# Mutating a minibinder against a NifU-domain protein

The target is the NIF system FeS cluster assembly NifU C-terminal domain-containing protein.

Target sequence: MQKEQIETVLGKIRPALVRDGGNVELVGVKDGTVSVKLTGACAGCPMSTLTLKMGIEQILKKEIPEVKEVVAV

Starting binder: SDLMELRRLLKKAAFEGTEESIEEFKREFEKHETRTDFSEDELRFLLASFMIMKIVVKDSPEDMRFLDRMTRRYRRQLRRLLQ

A model of the two together, with the target as the first chain:
């Protein structure tokens, strides 16, 4: 699994986040775990947890089946 | 009424990304659209849901306008609740 594949998918996600005043940055990828940083309006629990687990993680898993989980740092 | 079915349909729409899954989510949300008794947790869930749905919907200005309207509505409700 390559950072480039993940970054491409995040690029499709980012416009919707930016529209609502947020953003996402790829931090790292290891052993099927994708680490991201959520910033702005989508940062902050529990809204950030929902966005991560119900949105970003689902979309990444669909596009890149090797993704096992997405975590925020 | 609770938002468990809406949660299920959100996860489905985010994974499938089909017009049908998007319509299922919208139809379920309509059952709650007139509610005025949402808790803080429910409002935060709705706001996250609409942000996610903006990622899921594609090439649909009508859907995007609807999601923006709902986002503004529930942000306003959350602000009032947190005063």
């Amino acid at each position: 699994m390559q950072k480039e594949q993940i970054e491409t998918v995040l690029g499709k996600i980012r416009p919707a986040l930016v529209r609502d005043g947020g953003n996402v940055e790829l931090v790292g990828v290891k052993d099927g775990t994708v680490s991201v940083k959520l910033t702005g309006a989508c940062a902050g629990c529990p809204m950030s947890t929902l966005t991560l687990k119900m949105g970003i993680e689902q979309i990444l898993k669909k596009e890149i089946p090797e993704v096992k989980e997405v975590v925020a740092v | 009424s609770d938002l468990m079915e809406l949660r299920r349909l959100l996860k489905k729409a985010a994974f499938e990304g089909t017009e049908e899954s998007i319509e299922e989510f919208k139809r379920e949300f309509e059952k709650h659209e007139t509610r005025t008794d949402f808790s803080e947790d429910e409002l935060r869930f709705l706001l996250a849901s609409f942000m996610i749905m903006k990622i899921v919907v594609k090439d649909s200005p009508e859907d995007m306008r609807f999601l923006d309207r709902m986002t503004r509505r529930y942000r306003r409700q959350l602000r009032r609740l947190l005063q």

All structures and outcomes here are computational predictions about the interface, not measurements.

## 1. R7F, K11Q and T71M

In the starting binder, R7 and K11 rest on target M54, K11 also meets target Q58, and T71 grazes target D20. Do R7F, K11Q and T71M improve recognition of the target?

Yes, predicted recognition improves greatly, and this variant becomes the reference, the design that subsequent mutations build on. F7 and Q11 keep the same partners, M71 settles against target D20, and the binder shifts, bringing its R44 onto target C45. An aromatic ring plausibly suits the target's greasy M54, though no mutation is tested alone.

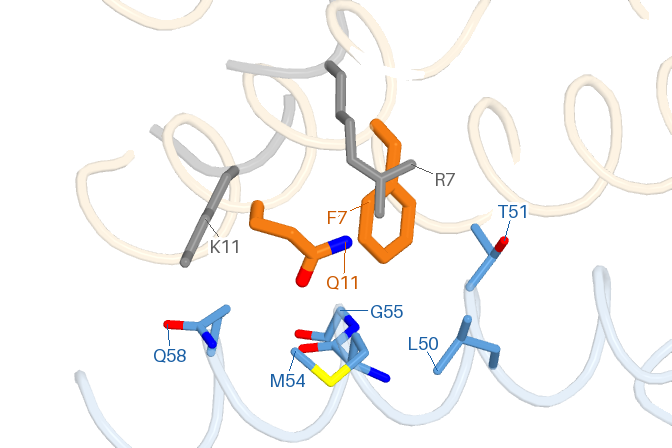
K11Q and R7F beside target M54 and Q58, with old side chains gray, new ones orange and target residues blue. Here and below, any dashes link polar atoms that lie close in one sampled model; only those that persist from model to model count as bonds in the text.

## 2. M51W

Binder M51 nestles against target L17, D20 and L52. Is M51W likely to make the binder stickier?

No, it is predicted to be far less sticky. No reliable bound arrangement emerges, perhaps because rigid tryptophan fits poorly where flexible methionine sat.

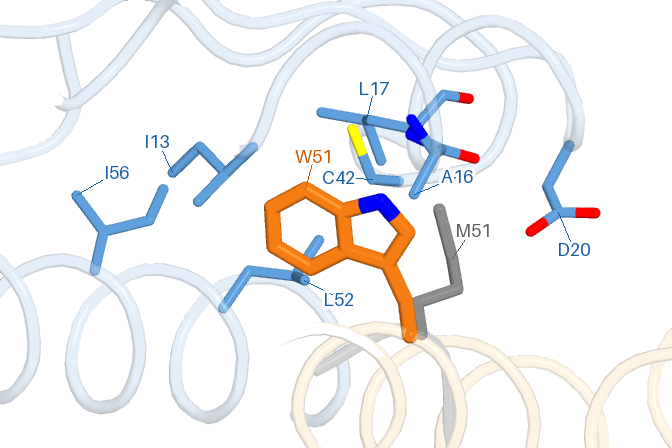
M51W among target L17, D20 and L52.

## 3. F15Q, D41A and K54L

Binder F15 lies across target Q58, K61 and K62, D41 brushes target M47, and K54 forms a salt bridge with target D20. Is the F15Q, D41A and K54L variant a downgrade?

Yes, a predicted downgrade. Q15 retains only target Q58, A41 stays peripheral, and L54 cannot form the bridge. Losing either the ring or the charge could be responsible.

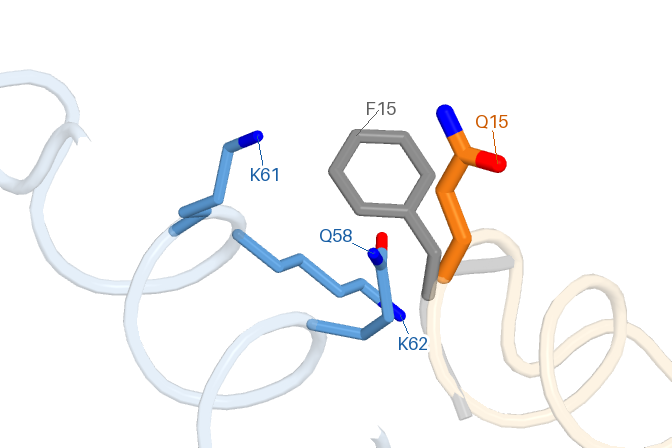
F15Q beside target Q58, K61 and K62.

## 4. F7R, Q11K and F15H

On the binder's first helix, F7, Q11 and F15 together cover target M54, Q58, K61 and K62. Are F7R, Q11K and F15H worth making?

Probably not; binding is predicted to fall. R7 only skims the target, K11 keeps the same partners, and H15 hydrogen-bonds to target Q58 but leaves both target lysines. This face seems to prefer phenylalanine's broad nonpolar surface.

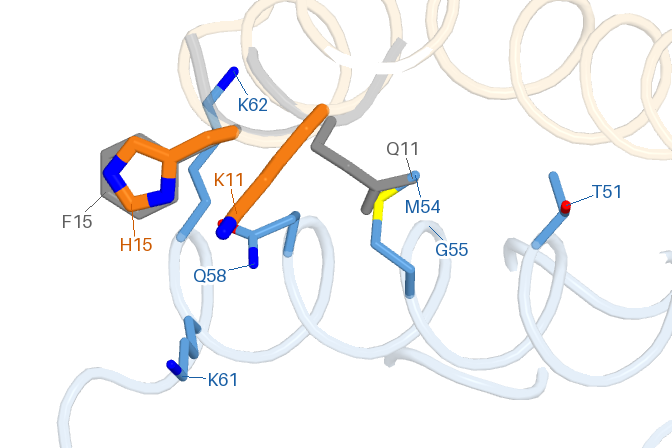
Q11K and F15H near target M54, Q58, K61 and K62.

## 5. M71T

Binder M71, on the fourth helix, leans on target D20. Is binding stronger or weaker with the reversion M71T?

Stronger, in the prediction, and this becomes the reference. T71 hardly touches the target, but binder D68 regains a salt bridge with target R19, and binder R75 a hydrogen bond to the backbone of target D20. Methionine may have obstructed these polar contacts. Only R7F and K11Q now separate the reference from the start.

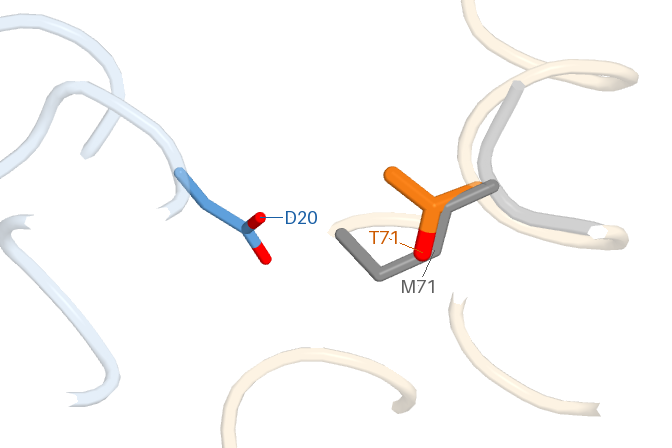
M71T next to target D20.

## 6. F15E, I55L and R75K

Binder F15 covers target Q58, K61 and K62, I55 meets target I13, A16 and I59, and R75 holds target D20. Do F15E, I55L and R75K improve recognition?

No, predicted recognition worsens sharply. L55 keeps its partners, but E15 and K75 make only glancing contact. Complementary charge alone apparently cannot replace a ring's packing or arginine's reach and hydrogen bonding.

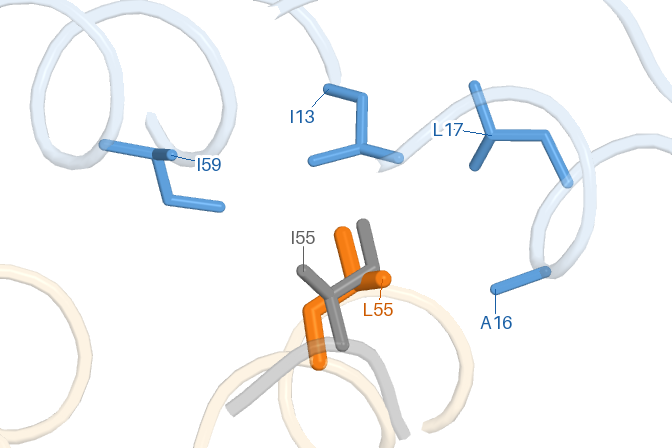
I55L among target I13, A16 and I59.

## 7. H32I, M64V and Y74F

Binder H32 and Y74 have no lasting target contact, while M64 rests on target R19. Are H32I, M64V and Y74F likely to make the binder stickier?

No, predicted binding is about unchanged, and the reference stays. I32 and F74 remain off the interface and V64 only grazes target R19, suggesting that methionine's contact is dispensable.

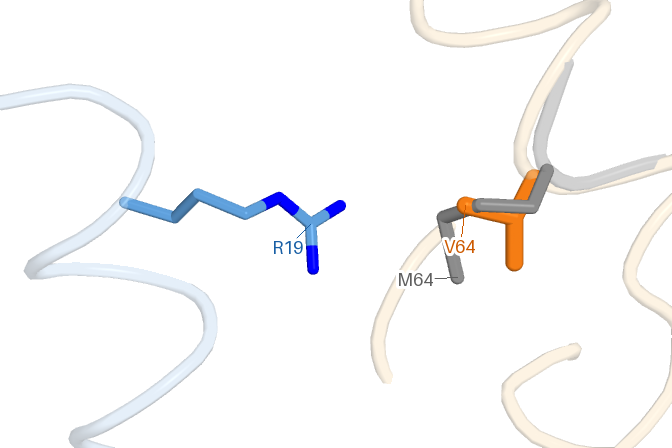
M64V beside target R19.

## 8. A14L, E16Q and I52V

Binder A14 sits against target Q58, E16 brushes target K62, and I52 contacts target L52 and G55. Should A14L, E16Q and I52V count as a downgrade?

Yes, a large one is predicted. V52 loses target G55, L14 reaches it, and Q16 makes no stable contact. Binder F15 also loses its packing, so the bulkier L14 may be wedging the first helix away.

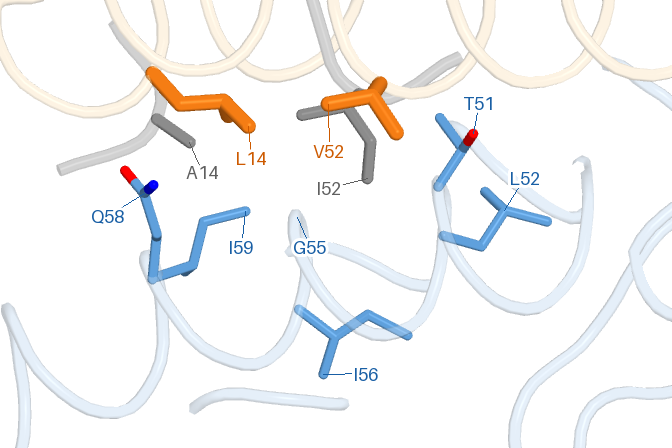
I52V and A14L near target L52, G55 and Q58.

## 9. A14P, R44K and K54R

Binder A14, R44 and K54 meet target Q58, C45 and D20, respectively. Is it worth trying A14P, R44K and K54R?

Probably not; predicted binding drops steeply, with no dependable placement of the binder. Proline disrupts helices and is the natural suspect, but the other mutations may contribute.

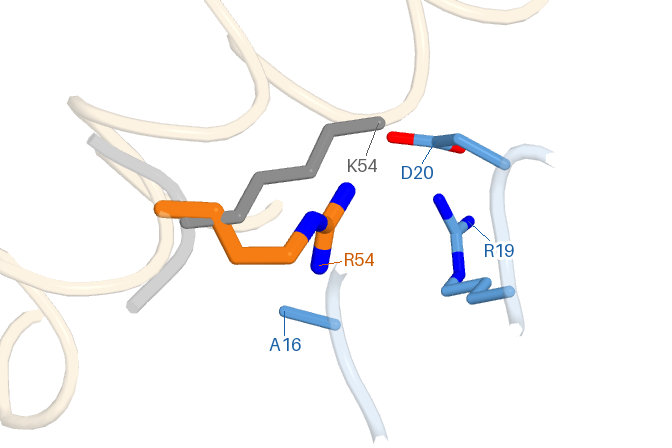
K54R beside target A16, R19 and D20.

## 10. A14I, D41E and A48I

Binder A14 touches target Q58, D41 target M47, and A48 target T51 and L52. With A14I, D41E and A48I, is binding stronger or weaker?

Much weaker, as modelled. The binder shifts, leaving I14 in faint contact, E41 on target C45 and I48 on target L52. Branched side chains probably crowd places where alanine allows a close approach.

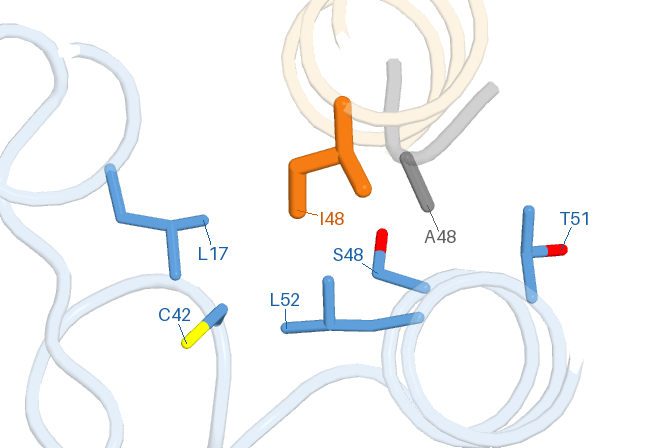
A48I among target S48, T51 and L52.

## 11. Q11L, L43Y and R44H

Binder Q11 rests on target M54, L43 has no consistent partner, and R44 lies against target C45. Do Q11L, L43Y and R44H improve recognition?

Yes, predicted recognition improves, and all three enter the reference. L11 spans target M54 and Q58, while H44 keeps target C45 and adds a hydrogen bond to target S48. Y43 stays off the interface, making the other two likelier contributors.

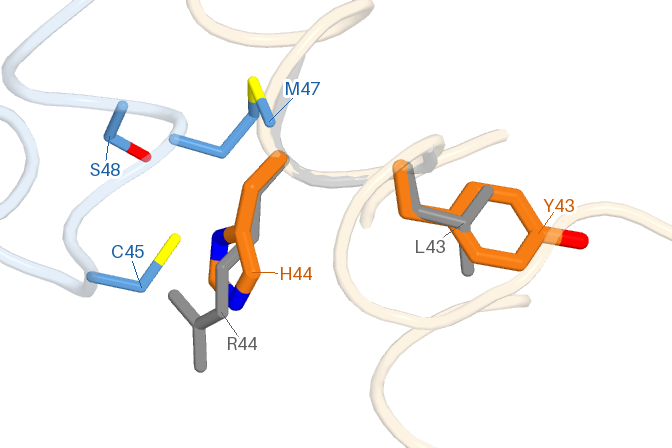
R44H and L43Y with target C45, M47 and S48.

## 12. L10R, A48L and I55R

Binder L10 skims target T51, A48 tucks against target S48, T51 and L52, and I55 meets target I13 and I59. Are L10R, A48L and I55R likely to add stickiness?

No, the binder is expected to be far less sticky, and it cannot be placed with confidence. Charge in a hydrophobic patch and crowding at binder position 48 are both plausible causes.

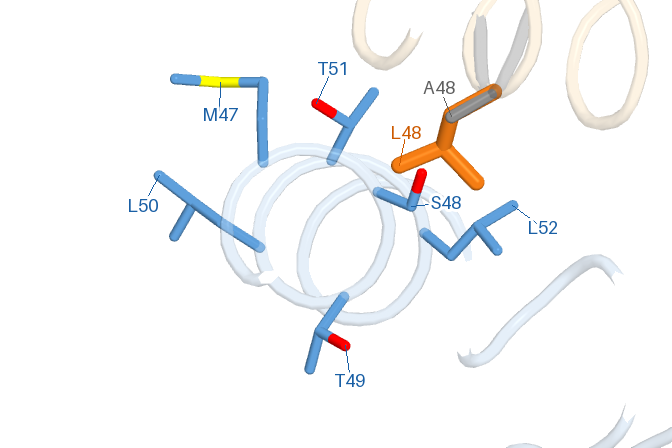
A48L, with the variant laid onto the reference's pose, near target S48, T51 and L52.

## 13. L10F, L11F and S49N

Binder L10 and S49 lightly touch target T51, and L11 covers target M54 and Q58. Is the L10F, L11F and S49N variant a step down?

Yes, a predicted step down. F10 gains packing against target T51 and G55, while F11 and N49 keep the same partners. The contacts do not explain the loss.

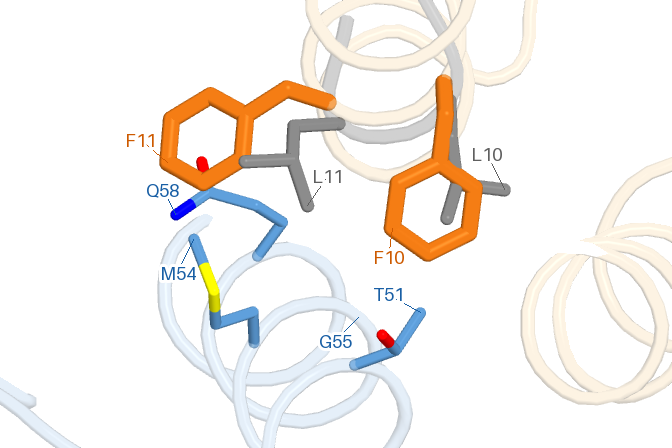
L11F and L10F beside target T51, M54, G55 and Q58.

## 14. M51W, K54Y and R75N

Binder M51, K54 and R75 converge on target D20 through packing, a salt bridge and a hydrogen bond to its backbone. Are M51W, K54Y and R75N worthwhile?

Probably not; a large fall in binding is predicted. W51 and N75 hydrogen-bond to target D20, and Y54 to target R19, but the bridge is gone. The new bonds seemingly cannot offset the lost charge and added bulk, and M51W already fares badly alone.

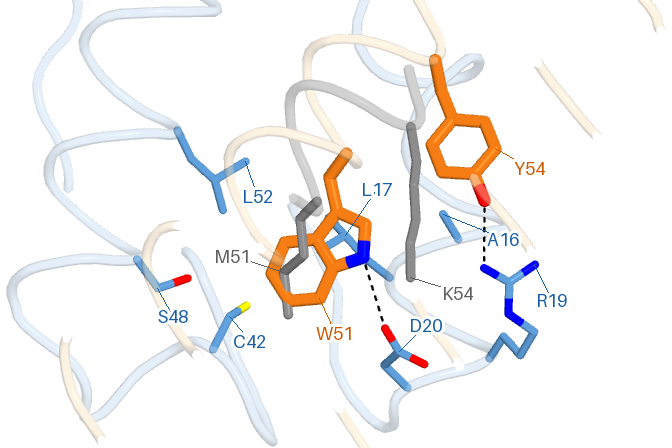
M51W and K54Y near target A16, L17, R19 and D20.

## 15. M51E, K54E and R75E

The same binder trio surrounds target D20, with K54 also near the positive target R19. Do M51E, K54E and R75E make binding stronger or weaker?

Far weaker, by prediction, with no convincing complex. Repulsion from target D20 and the loss of methionine's nonpolar packing probably outweigh any attraction to target R19.

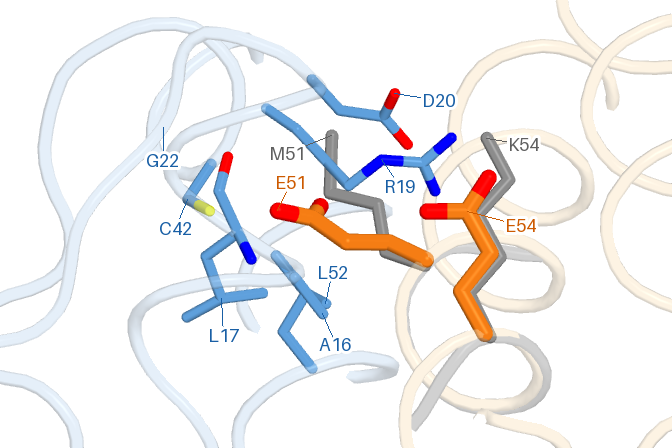
M51E and K54E, with the variant laid onto the reference's pose, near target R19 and D20.

## 16. L11Y

Binder L11 lies over target M54 and Q58. Does L11Y improve recognition?

No, predicted recognition worsens. Y11 touches the same residues, so the contacts offer no explanation. Together with the variant containing L11F, this suggests aromatic rings fit poorly here.

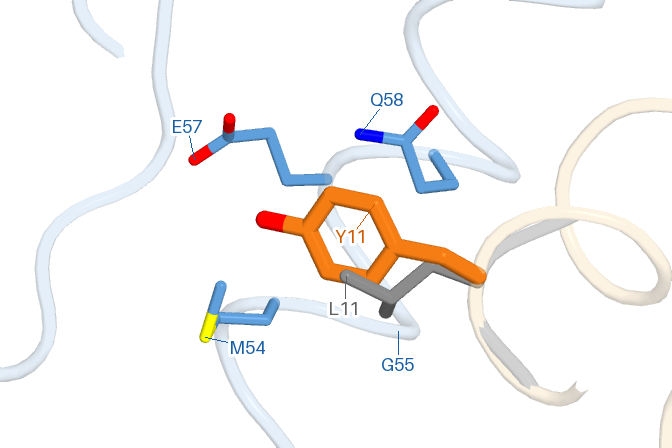
L11Y beside target M54 and Q58.

## 17. A14M, A48F and M51H

Binder A14 contacts target Q58, while A48 and M51 both pack around target L52. Are A14M, A48F and M51H likely to make the binder stickier?

No, much less sticky is the prediction. M14 reaches target T51, F48 meets target L17, A41, C42 and L52, and H51 hydrogen-bonds to target A16 and D20. The binder shifts and its F7 and L11 leave target M54, perhaps displaced by the bulk replacing the alanines.

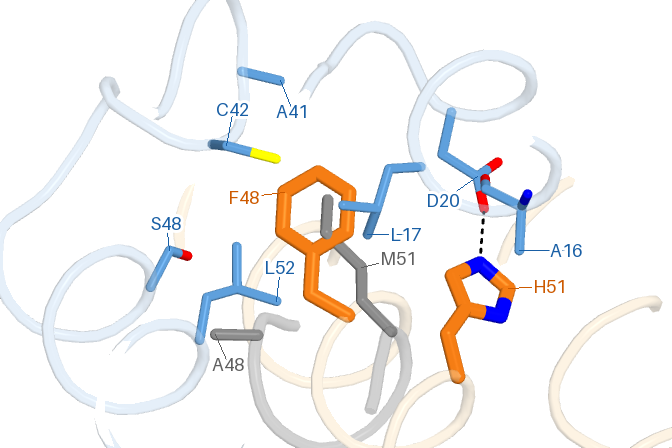
A48F and M51H among target A16, L17, D20 and L52.

## 18. L11N

Binder L11 presents a nonpolar side chain to target M54 and Q58. Is L11N a downgrade?

No, it is predicted to be essentially a lateral move, and the reference stays. N11 keeps target Q58 and loses target M54, so leucine's hydrophobic contact appears optional.

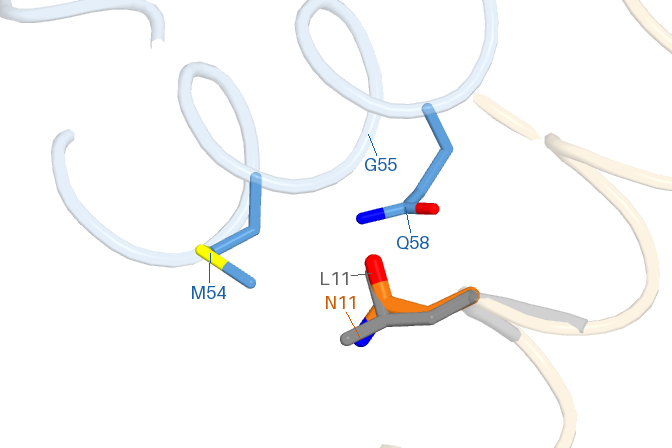
L11N beside target M54, G55 and Q58.

## What this target wants

The best design is variant 11, which carries R7F, K11L, L43Y and R44H and is predicted to bind far better than the start.

Final binder: SDLMELFRLLLKAAFEGTEESIEEFKREFEKHETRTDFSEDEYHFLLASFMIMKIVVKDSPEDMRFLDRMTRRYRRQLRRLLQ

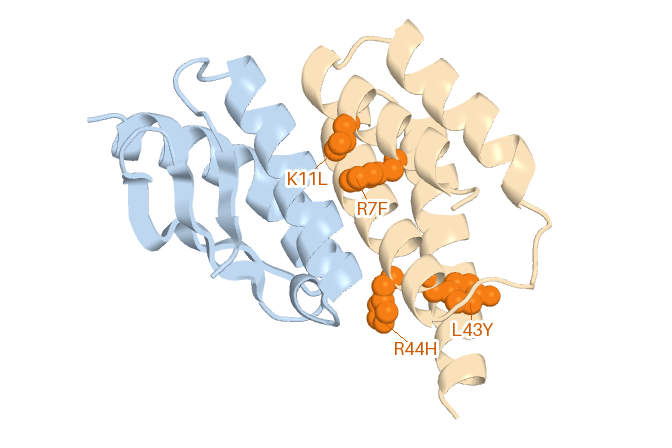
The final complex, with the target pale blue, the binder pale orange and side chains that differ from the start as orange spheres.

On the binder's first helix, the predictions favor phenylalanine at position 7, against target M54, and at 15, across target Q58, K61 and K62. Binder position 11 accepts leucine or asparagine better than an aromatic ring.

On the third helix, they favor flexible M51 and nonpolar I52 and I55 against target I13, L17, L52 and I59, with F45 on target M47 and T51 and H44 bonding to target S48. Around target D20 they favor the binder's positive K54 and R75, with a small T71 nearby and D68 pairing with target R19.

They argue against enlarging binder A14 or A48, placing tryptophan at 51, burying charge at 55 or surrounding target D20 with acids. Most of these lessons come from combined mutations; only binder positions 11, 51 and 71 are tested alone.